Side-chain changes in a minibinder against a DUF2147 domain-containing protein

A phenylalanine on one strand of the target was the most distinctive residue of the site, with side chains from two binder helices gathered around it. The target was a DUF2147 domain-containing protein from Aurantimonadaceae, and the binder was a helical minibinder of 83 residues. All structures and binding effects were predicted rather than measured, and may be mistaken.

Target sequence: MLRSSLAALCLLSLGAGSALAEEPILGQWRSPGGRIVEVKDCGGQFCATVLTGQHKGKSVGTLSGKGGEYRGTVTDPRDDRDYAGTAKVEGSRLVLEGCALKVFCRKQSWTRA

Starting binder sequence: NNMSAAEKEKKLEKLLRKLIRKLAKKYGLSAKDILGRKEFFSQAVEALDKYLDMNGIDVDKVSEKIQEELIDGIHYFLESFLQ

A model of the two together, with the target as the first chain:
């Protein structure tokens, strides 16, 4: 007579045990000009680095926050000037605001790459 | 400070026109075109007022160093209107 099947198939690796909630700002984003920027966790903050194009490797922001709302410093890689920055994740969009002298503000929308 | 709001706004507008002419020269833009952008101009006056207030700067006593910083900041702001 045939067989009992044993379903000991739960050799799932332990990667699912990550206790950290992934923040929606993490990952790769496409700027309006087509540049790709990667946001990574960097010591409890979120660091943005250019991945493509003329400014590859440049840091373009350091932000803190949670739950899709973040603030910190953003940097224009063209002239390395720093601005007070905010970021908000709205679905597949990252809405960034940079403010020169804290009062002259400019918004951009990036899309998830 | 006992300056009336209308008098302060007139001084702010005068300062902003000066900064826009310098900005246009620095960045190779048309000062006339920028000055004609009424929504930009109105919003830039408001931001300039806030900046001077935040830093305790008299509108009549803006140093050349601060004017250069303002020129670059106002140019940054202008870019959102040049779509």
């Amino acid at each position: 007579m045939l067989r009992s099947s044993l379903a000991a198939l739960c050799l799932l690796s332990l990667g699912a045990g990550s206790a950290l909630a992934e923040e929606p700002i993490l990952g790769q984003w496409r700027s309006p000009g087509g540049r790709i920027v990667e946001v990574k966790d960097c010591g409890g903050q979120f660091c943005a680095t250019v991945l493509t194009g003329q400014h590859k490797g440049k840091s373009v922001g350091t932000l803190s926050g949670k739950g899709g709302e973040y603030r910190g410093t953003v940097t224009d890689p063209r002239d390395d000037r720093d601005y007070a920055g905010t970021a908000k994740v709205e679905g597949s969009r990252l809405v960034l605001e940079g403010c020169a002298l804290k009062v002259f503000c400019r918004k951009q929308s990036w899309t998830r790459a | 400070n006992n300056m009336s709001a209308a008098e302060k706004e007139k001084k702010l507008e005068k300062l902003l026109r000066k900064l826009i002419r310098k900005l246009a020269k620095k960045y190779g833009l048309s000062a006339k075109d920028i000055l004609g952008r009424k929504e930009f101009f109105s919003q830039a006056v408001e931001a300039l007022d806030k900046y001077l207030d935040m830093n305790g700067i008299d509108v009549d006593k803006v140093s050349e160093k601060i004017q250069e910083e303002l020129i670059d900041g106002i140019h940054y702001f202008l870019e959102s209107f040049l779509q």

That phenylalanine, Phe104, lay against binder Ala47 in helix 3 and Leu70, Ile74 and Phe77 in helix 4. Nearby, binder Tyr76 sat among target Tyr83, Gly98, Cys99, Ala100 and Arg106, while binder Asp72 and Glu79 paired with target arginines. Each design was made from the best one so far, called the parent, and compared with it.

The first design carried Glu79Gln, in the loop after helix 4, and its predicted affinity was essentially unchanged. The glutamate had formed salt bridges with target Arg78 and Arg106, whereas the neutral glutamine only rested against Arg106. The bridges apparently contributed little, as is common for charge pairs that compete with water. The starting binder remained the parent.

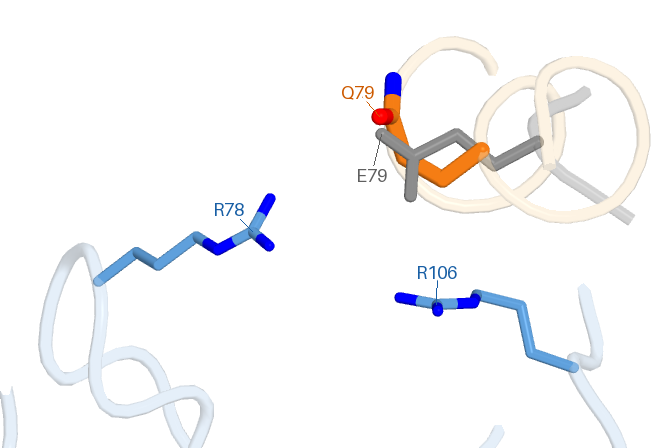
Glu79Gln beside target Arg78 and Arg106, with the old side chain in gray, the new one in orange and target residues in blue. In every panel, a dashed line is a polar contact in that particular model; the text counts only contacts that most of the models share.

Phe77Val, in helix 4, was predicted to impair binding and was not kept. Valine still touched target Phe104 and Cys105, but binder Tyr76 lost its hydrogen bond to the backbone of target Gly98, and binder Glu79 no longer packed against target Arg106. The larger ring may have helped to seat this end of the helix.

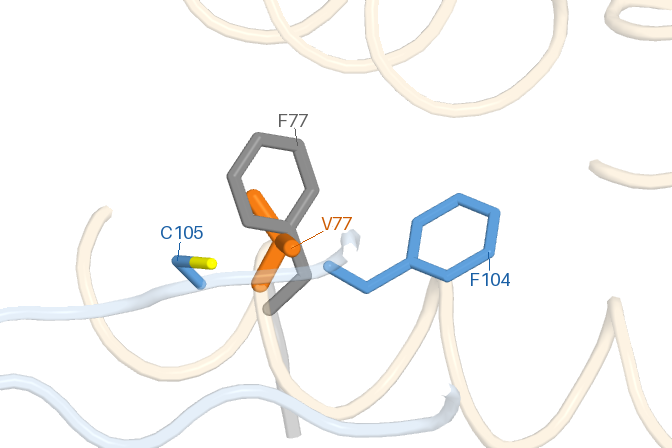
Phe77Val with target Phe104 and Cys105.

His75Tyr and Glu79Gly together gave a predicted gain. The histidine in helix 4 had made no lasting contact, whereas the tyrosine lay against target Arg78 and Asp79, with a backbone hydrogen bond to Arg78. Glycine gave up the glutamate's salt bridges, and binder Tyr76 gained contact with target Asp76. The new packing on the target loop was a plausible cause, although neither change was tested alone. This design became the parent.

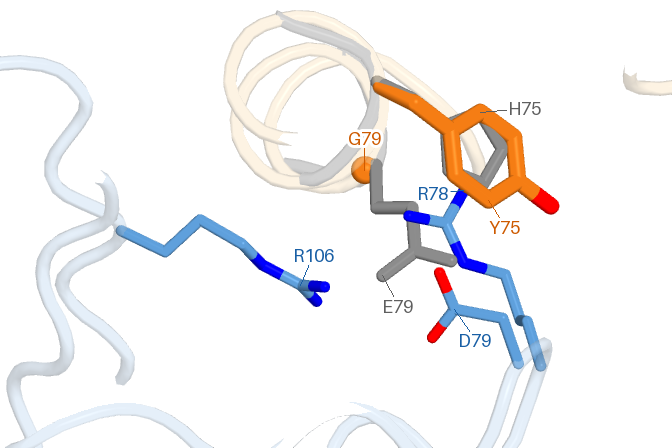
His75Tyr and Glu79Gly with target Arg78, Asp79 and Arg106, the old binder superimposed on the new pose.

A design combining Ala47Val, Tyr76Asn and Gly79Gln was far less likely to bind, by the model, and was discarded. It could not be placed reliably on the target, so its contacts were unknown. Removal of the extensively packed ring at binder position 76 was a reasonable suspect, but could not be separated from the other changes.

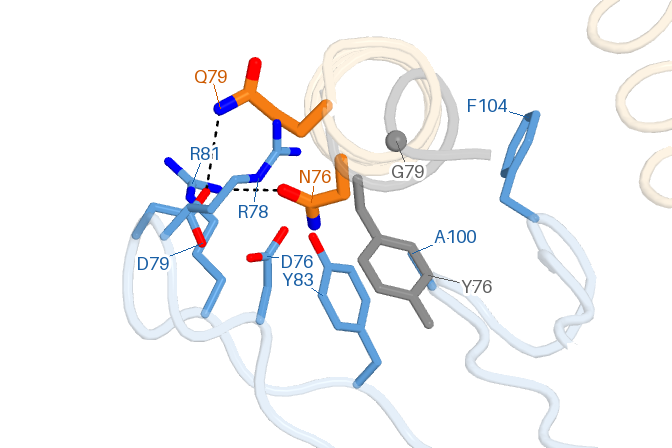
Tyr76Asn and Gly79Gln with target residues including Asp76, Arg78, Tyr83 and Ala100.

With Tyr51Phe and Tyr76Phe, the binder was predicted to bind more weakly, and the parent stood. Each change removed a hydroxyl group. In helix 3, Phe51 kept the tyrosine's contacts with target Leu101 and Val103. Binder Phe76, however, lost the hydrogen bond to target Gly98 and the packing against Asp76 and Arg106, which made it the likelier source of the loss.

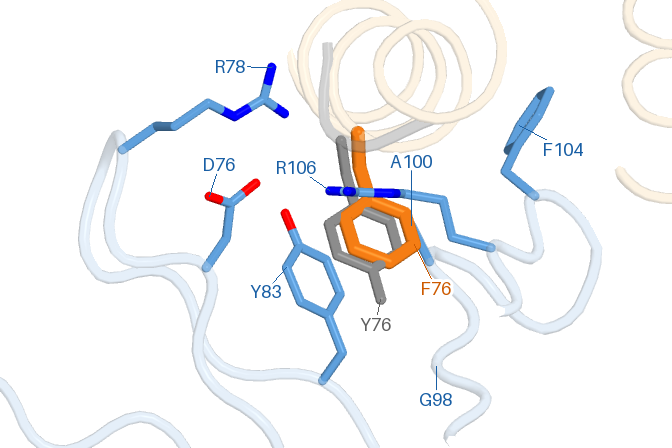
Tyr76Phe with target residues including Asp76, Tyr83, Gly98 and Arg106.

Ala47Arg, in helix 3, was predicted to improve binding. Arginine touched the same target residues as alanine, Val103 and Phe104, while binder Tyr51 lost contact with Val103. The contacts alone did not explain the gain, though the long, flexible stem of arginine could have covered this nonpolar patch while leaving its charge in water. The change was carried into the new parent.

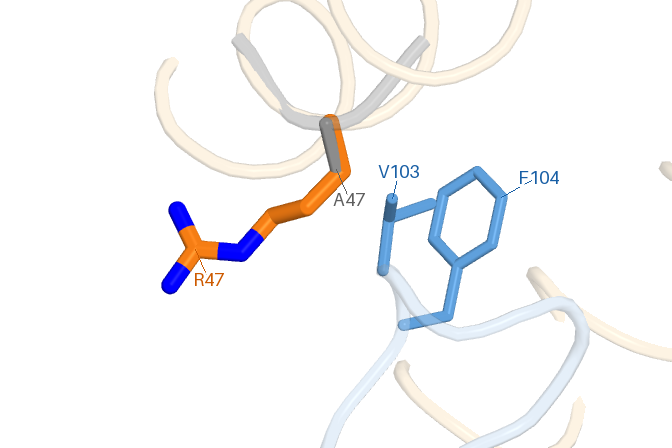
Ala47Arg with target Val103 and Phe104.

Arg47Trp, at the same position, produced a large predicted loss and was dropped. Tryptophan reached target Cys105 as well as Val103 and Phe104, and binder Tyr51 regained Val103. However, binder Met54, Tyr75 and Tyr76 lost their respective contacts with target Lys102, Asp79 and Asp76. The rigid, bulky ring may have fitted locally at the cost of shifting both helices.

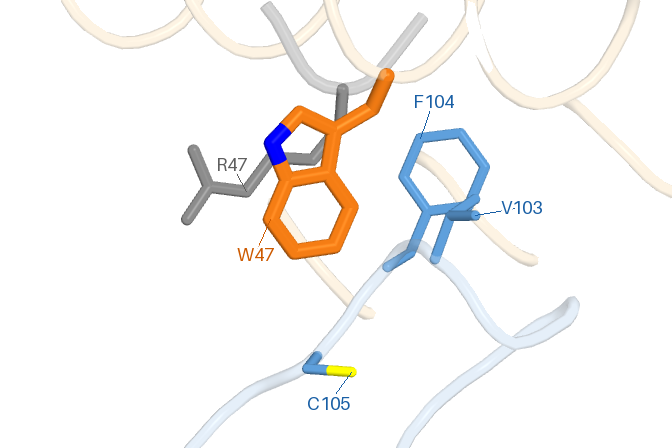
Arg47Trp with target Val103, Phe104 and Cys105.

After Arg47Leu, Ile74Tyr and Gly79Asp, predicted affinity was much lower, and the parent was retained. The leucine touched target Phe104 but not Val103, the tyrosine met Phe104 as isoleucine had, and the aspartate restored salt bridges to target Arg78 and Arg106. Elsewhere, binder Met54, Tyr76 and Phe77 parted from target Lys102, Asp76 and Cys105, respectively. Altered shapes around Phe104 may have disturbed the fit, and the recovered bridges did not rescue it.

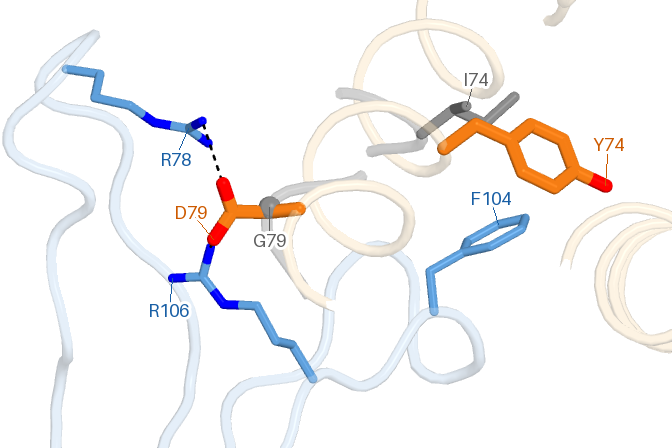
Gly79Asp and Ile74Tyr with target Arg78, Phe104 and Arg106.

Tyr76Phe on its own was predicted to impair binding greatly and was not adopted. The ring stayed among target Tyr83, Gly98, Cys99, Ala100 and Arg106, but the hydrogen bond to Gly98 and the contact with target Asp76 disappeared. Because only a hydroxyl had been removed, that group appeared important in this parent, perhaps by fixing the position of the ring.

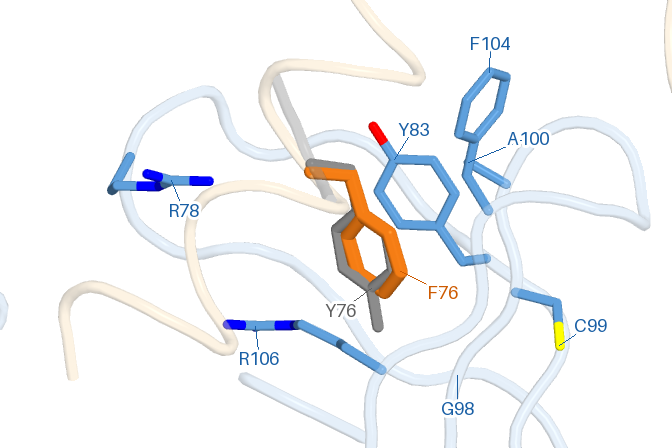
Tyr76Phe with target residues including Tyr83, Gly98, Cys99, Ala100 and Arg106.

Leu23Ala, Asp72Glu and Tyr76Phe together gave a predicted loss, leaving the parent in place. Binder position 23, in helix 1, had no stable target contact before or after. In helix 4, Glu72 preserved the salt bridge to target Arg81 but brought its negative charge near target Asp79, and binder Phe76 again lacked the Gly98 bond, though it now touched target Phe104. The contacts did not clearly explain why the loss was smaller than with Tyr76Phe alone.

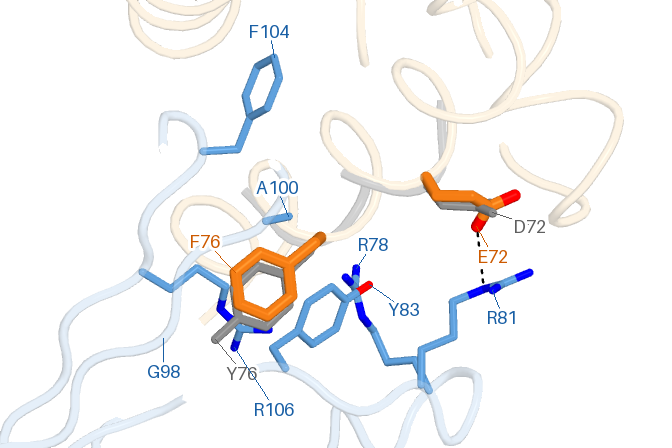
Tyr76Phe and Asp72Glu with target residues including Arg81, Tyr83, Gly98 and Phe104.

The design with Asp72Leu, Ile74Val and Gly79Tyr was predicted to bind much more weakly and was set aside. Leucine could not replace the salt bridge to target Arg81 and scarcely reached that residue. Valine still met target Phe104 and the new tyrosine lay against target Arg78, but the backbone hydrogen bond between binder Tyr75 and Arg78 was gone. Either lost polar interaction could have contributed.

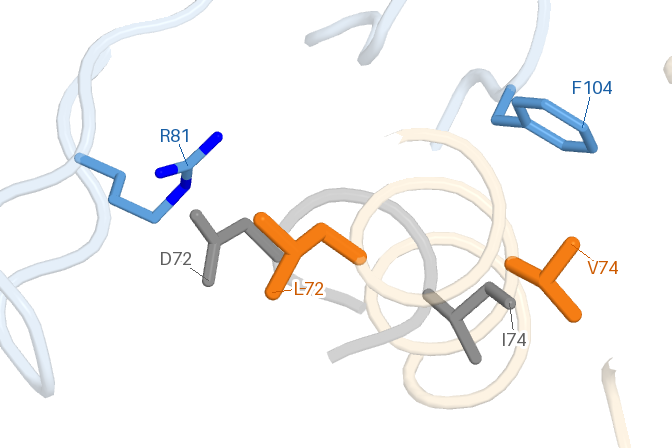
Asp72Leu and Ile74Val with target Arg81 and Phe104.

Tyr76Val lowered predicted affinity sharply and was not kept. Of the tyrosine's partners, the short, branched valine reached only target Tyr83 and Ala100, and it made no hydrogen bond to Gly98. The neighboring binder Tyr75 also lost its bond to target Arg78 and its contact with target Asp79. This suggested that a ring at position 76 both filled its own site and supported the adjacent contacts.

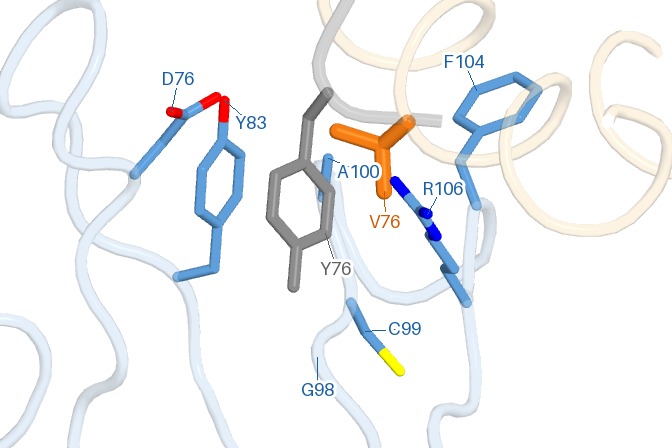
Tyr76Val with target residues including Asp76, Tyr83, Gly98 and Ala100.

Arg47Gly paired with Gly79Trp brought a large predicted loss, so the parent was unchanged. Glycine left target Val103 and Phe104 almost untouched from position 47, and would also be expected to destabilize helix 3. Tryptophan lay against target Arg78 and Arg106, but binder Tyr75 lost its Arg78 bond and its contact with target Asp79, while binder Tyr76 drew away from target Asp76. Missing bulk at one position and added bulk at the other were both possible causes.

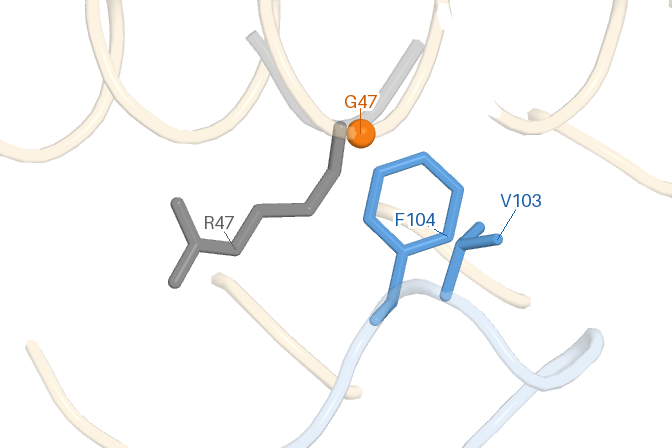
Arg47Gly with target Val103 and Phe104.

Lys26Met, Tyr51Thr and Tyr76Glu made the design far less likely to bind, by the model, and none was retained. No dependable bound arrangement emerged. In the parent, binder Lys26 in helix 1 had sat near the like charge of target Arg81, and binder Tyr51 had touched target Leu101. A carboxylate in place of the ring beside target Asp76 was probably unfavorable, but its share of the loss was unknown.

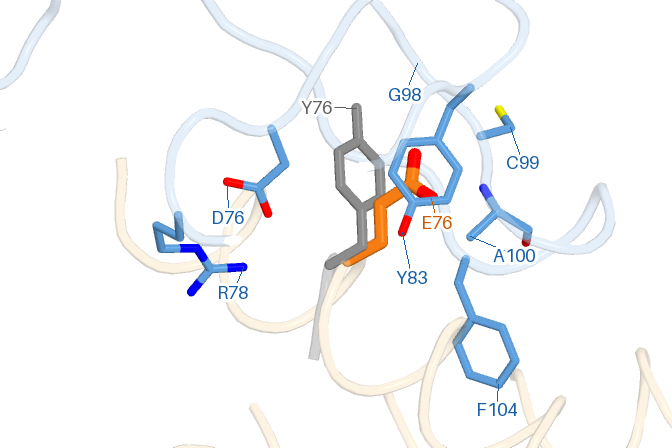
Tyr76Glu, superimposed on the parent's pose, with target residues including Asp76, Tyr83, Gly98 and Ala100.

With Gly73Ala, Tyr76Phe and Ser80Gly, the binder was predicted to bind more tightly. Gly73 in helix 4 had only grazed target Ala100 and Phe104, whereas alanine, which also favors helices, packed against Leu101 and Phe104. Binder Phe76 lost the Gly98 hydrogen bond but kept all the tyrosine's packing partners, including target Asp76. Binder Ser80 had made only glancing contacts, but Gly80 and Phe77 now both formed backbone hydrogen bonds to target Arg106, and binder Phe81 reached target Val74 and Leu96. Glycine may have let the terminal loop settle along the target strand, offsetting the missing hydroxyl, although no single change could be credited. All three passed into the new parent.

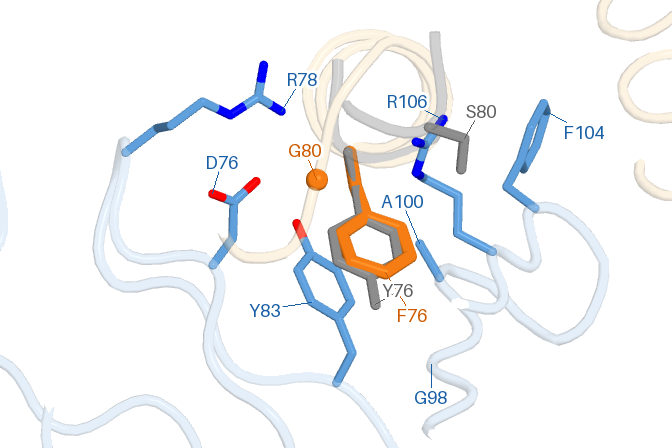
Tyr76Phe and Ser80Gly with target residues including Asp76, Tyr83, Gly98 and Arg106.

Tyr75Asp with Gly79Tyr was predicted to impair binding, and neither was kept. The aspartate formed a salt bridge with target Arg78, but gave up the ring's packing and the backbone hydrogen bond, and sat near the like charge of target Asp76. Binder Phe76 lost contact with that same residue. Binder Tyr79, like glycine, only brushed target Arg78 and Arg106, so the contacts pointed toward position 75.

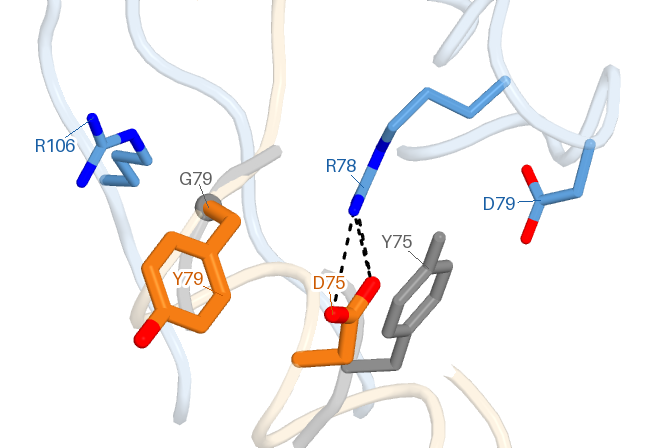
Tyr75Asp and Gly79Tyr with target Arg78, Asp79 and Arg106.

The best design overall carried Ala47Arg, Gly73Ala, His75Tyr, Tyr76Phe, Glu79Gly and Ser80Gly. It was predicted to bind far more tightly than the starting binder, and its interface was modelled with confidence.

Final binder sequence: NNMSAAEKEKKLEKLLRKLIRKLAKKYGLSAKDILGRKEFFSQAVERLDKYLDMNGIDVDKVSEKIQEELIDAIYFFLGGFLQ

In this complex, binder Arg47 formed a hydrogen bond to the backbone of target Val103, and binder Tyr27 formed one to target Asp79. At the binder's tail, Leu82 lay against target Ser31, Arg35 and Val50, and backbone hydrogen bonds joined Leu82 to target Gln108 and binder Gln83 to target Ser31.

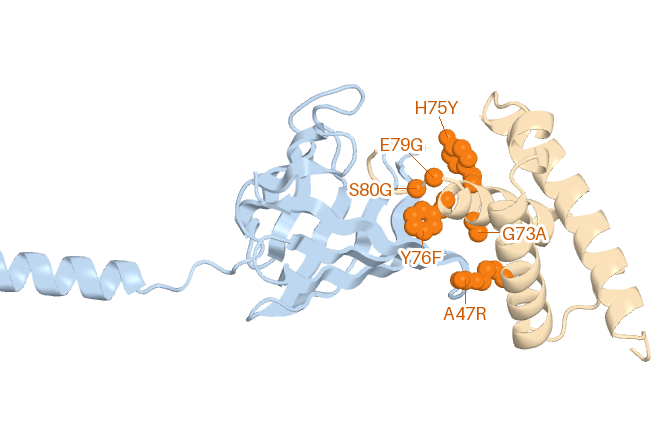
The whole final complex, with the target in pale blue, the binder in pale orange and side chains that differ from the start as orange spheres.

Taken together, the predictions favored a binder that enclosed the largely nonpolar target stretch from Leu101 to Cys105. On the binder, this meant arginine at position 47 and phenylalanine at 77, accompanied in the best design by Tyr51, Met54, Leu70, Ala73 and Ile74. They favored an aromatic ring at 76, where tyrosine was preferred and phenylalanine succeeded only alongside Ala73 and Gly80. Less directly, combined changes supported tyrosine at 75 against the target loop, aspartate at 72 facing target Arg81, and glycines at 79 and 80. The predictions argued against tryptophan at 47 and valine at 76 or 77 and, with less certainty, against acidic side chains near target Asp76 or bulky ones at binder position 79. Salt bridges from that position offered no evident predicted advantage.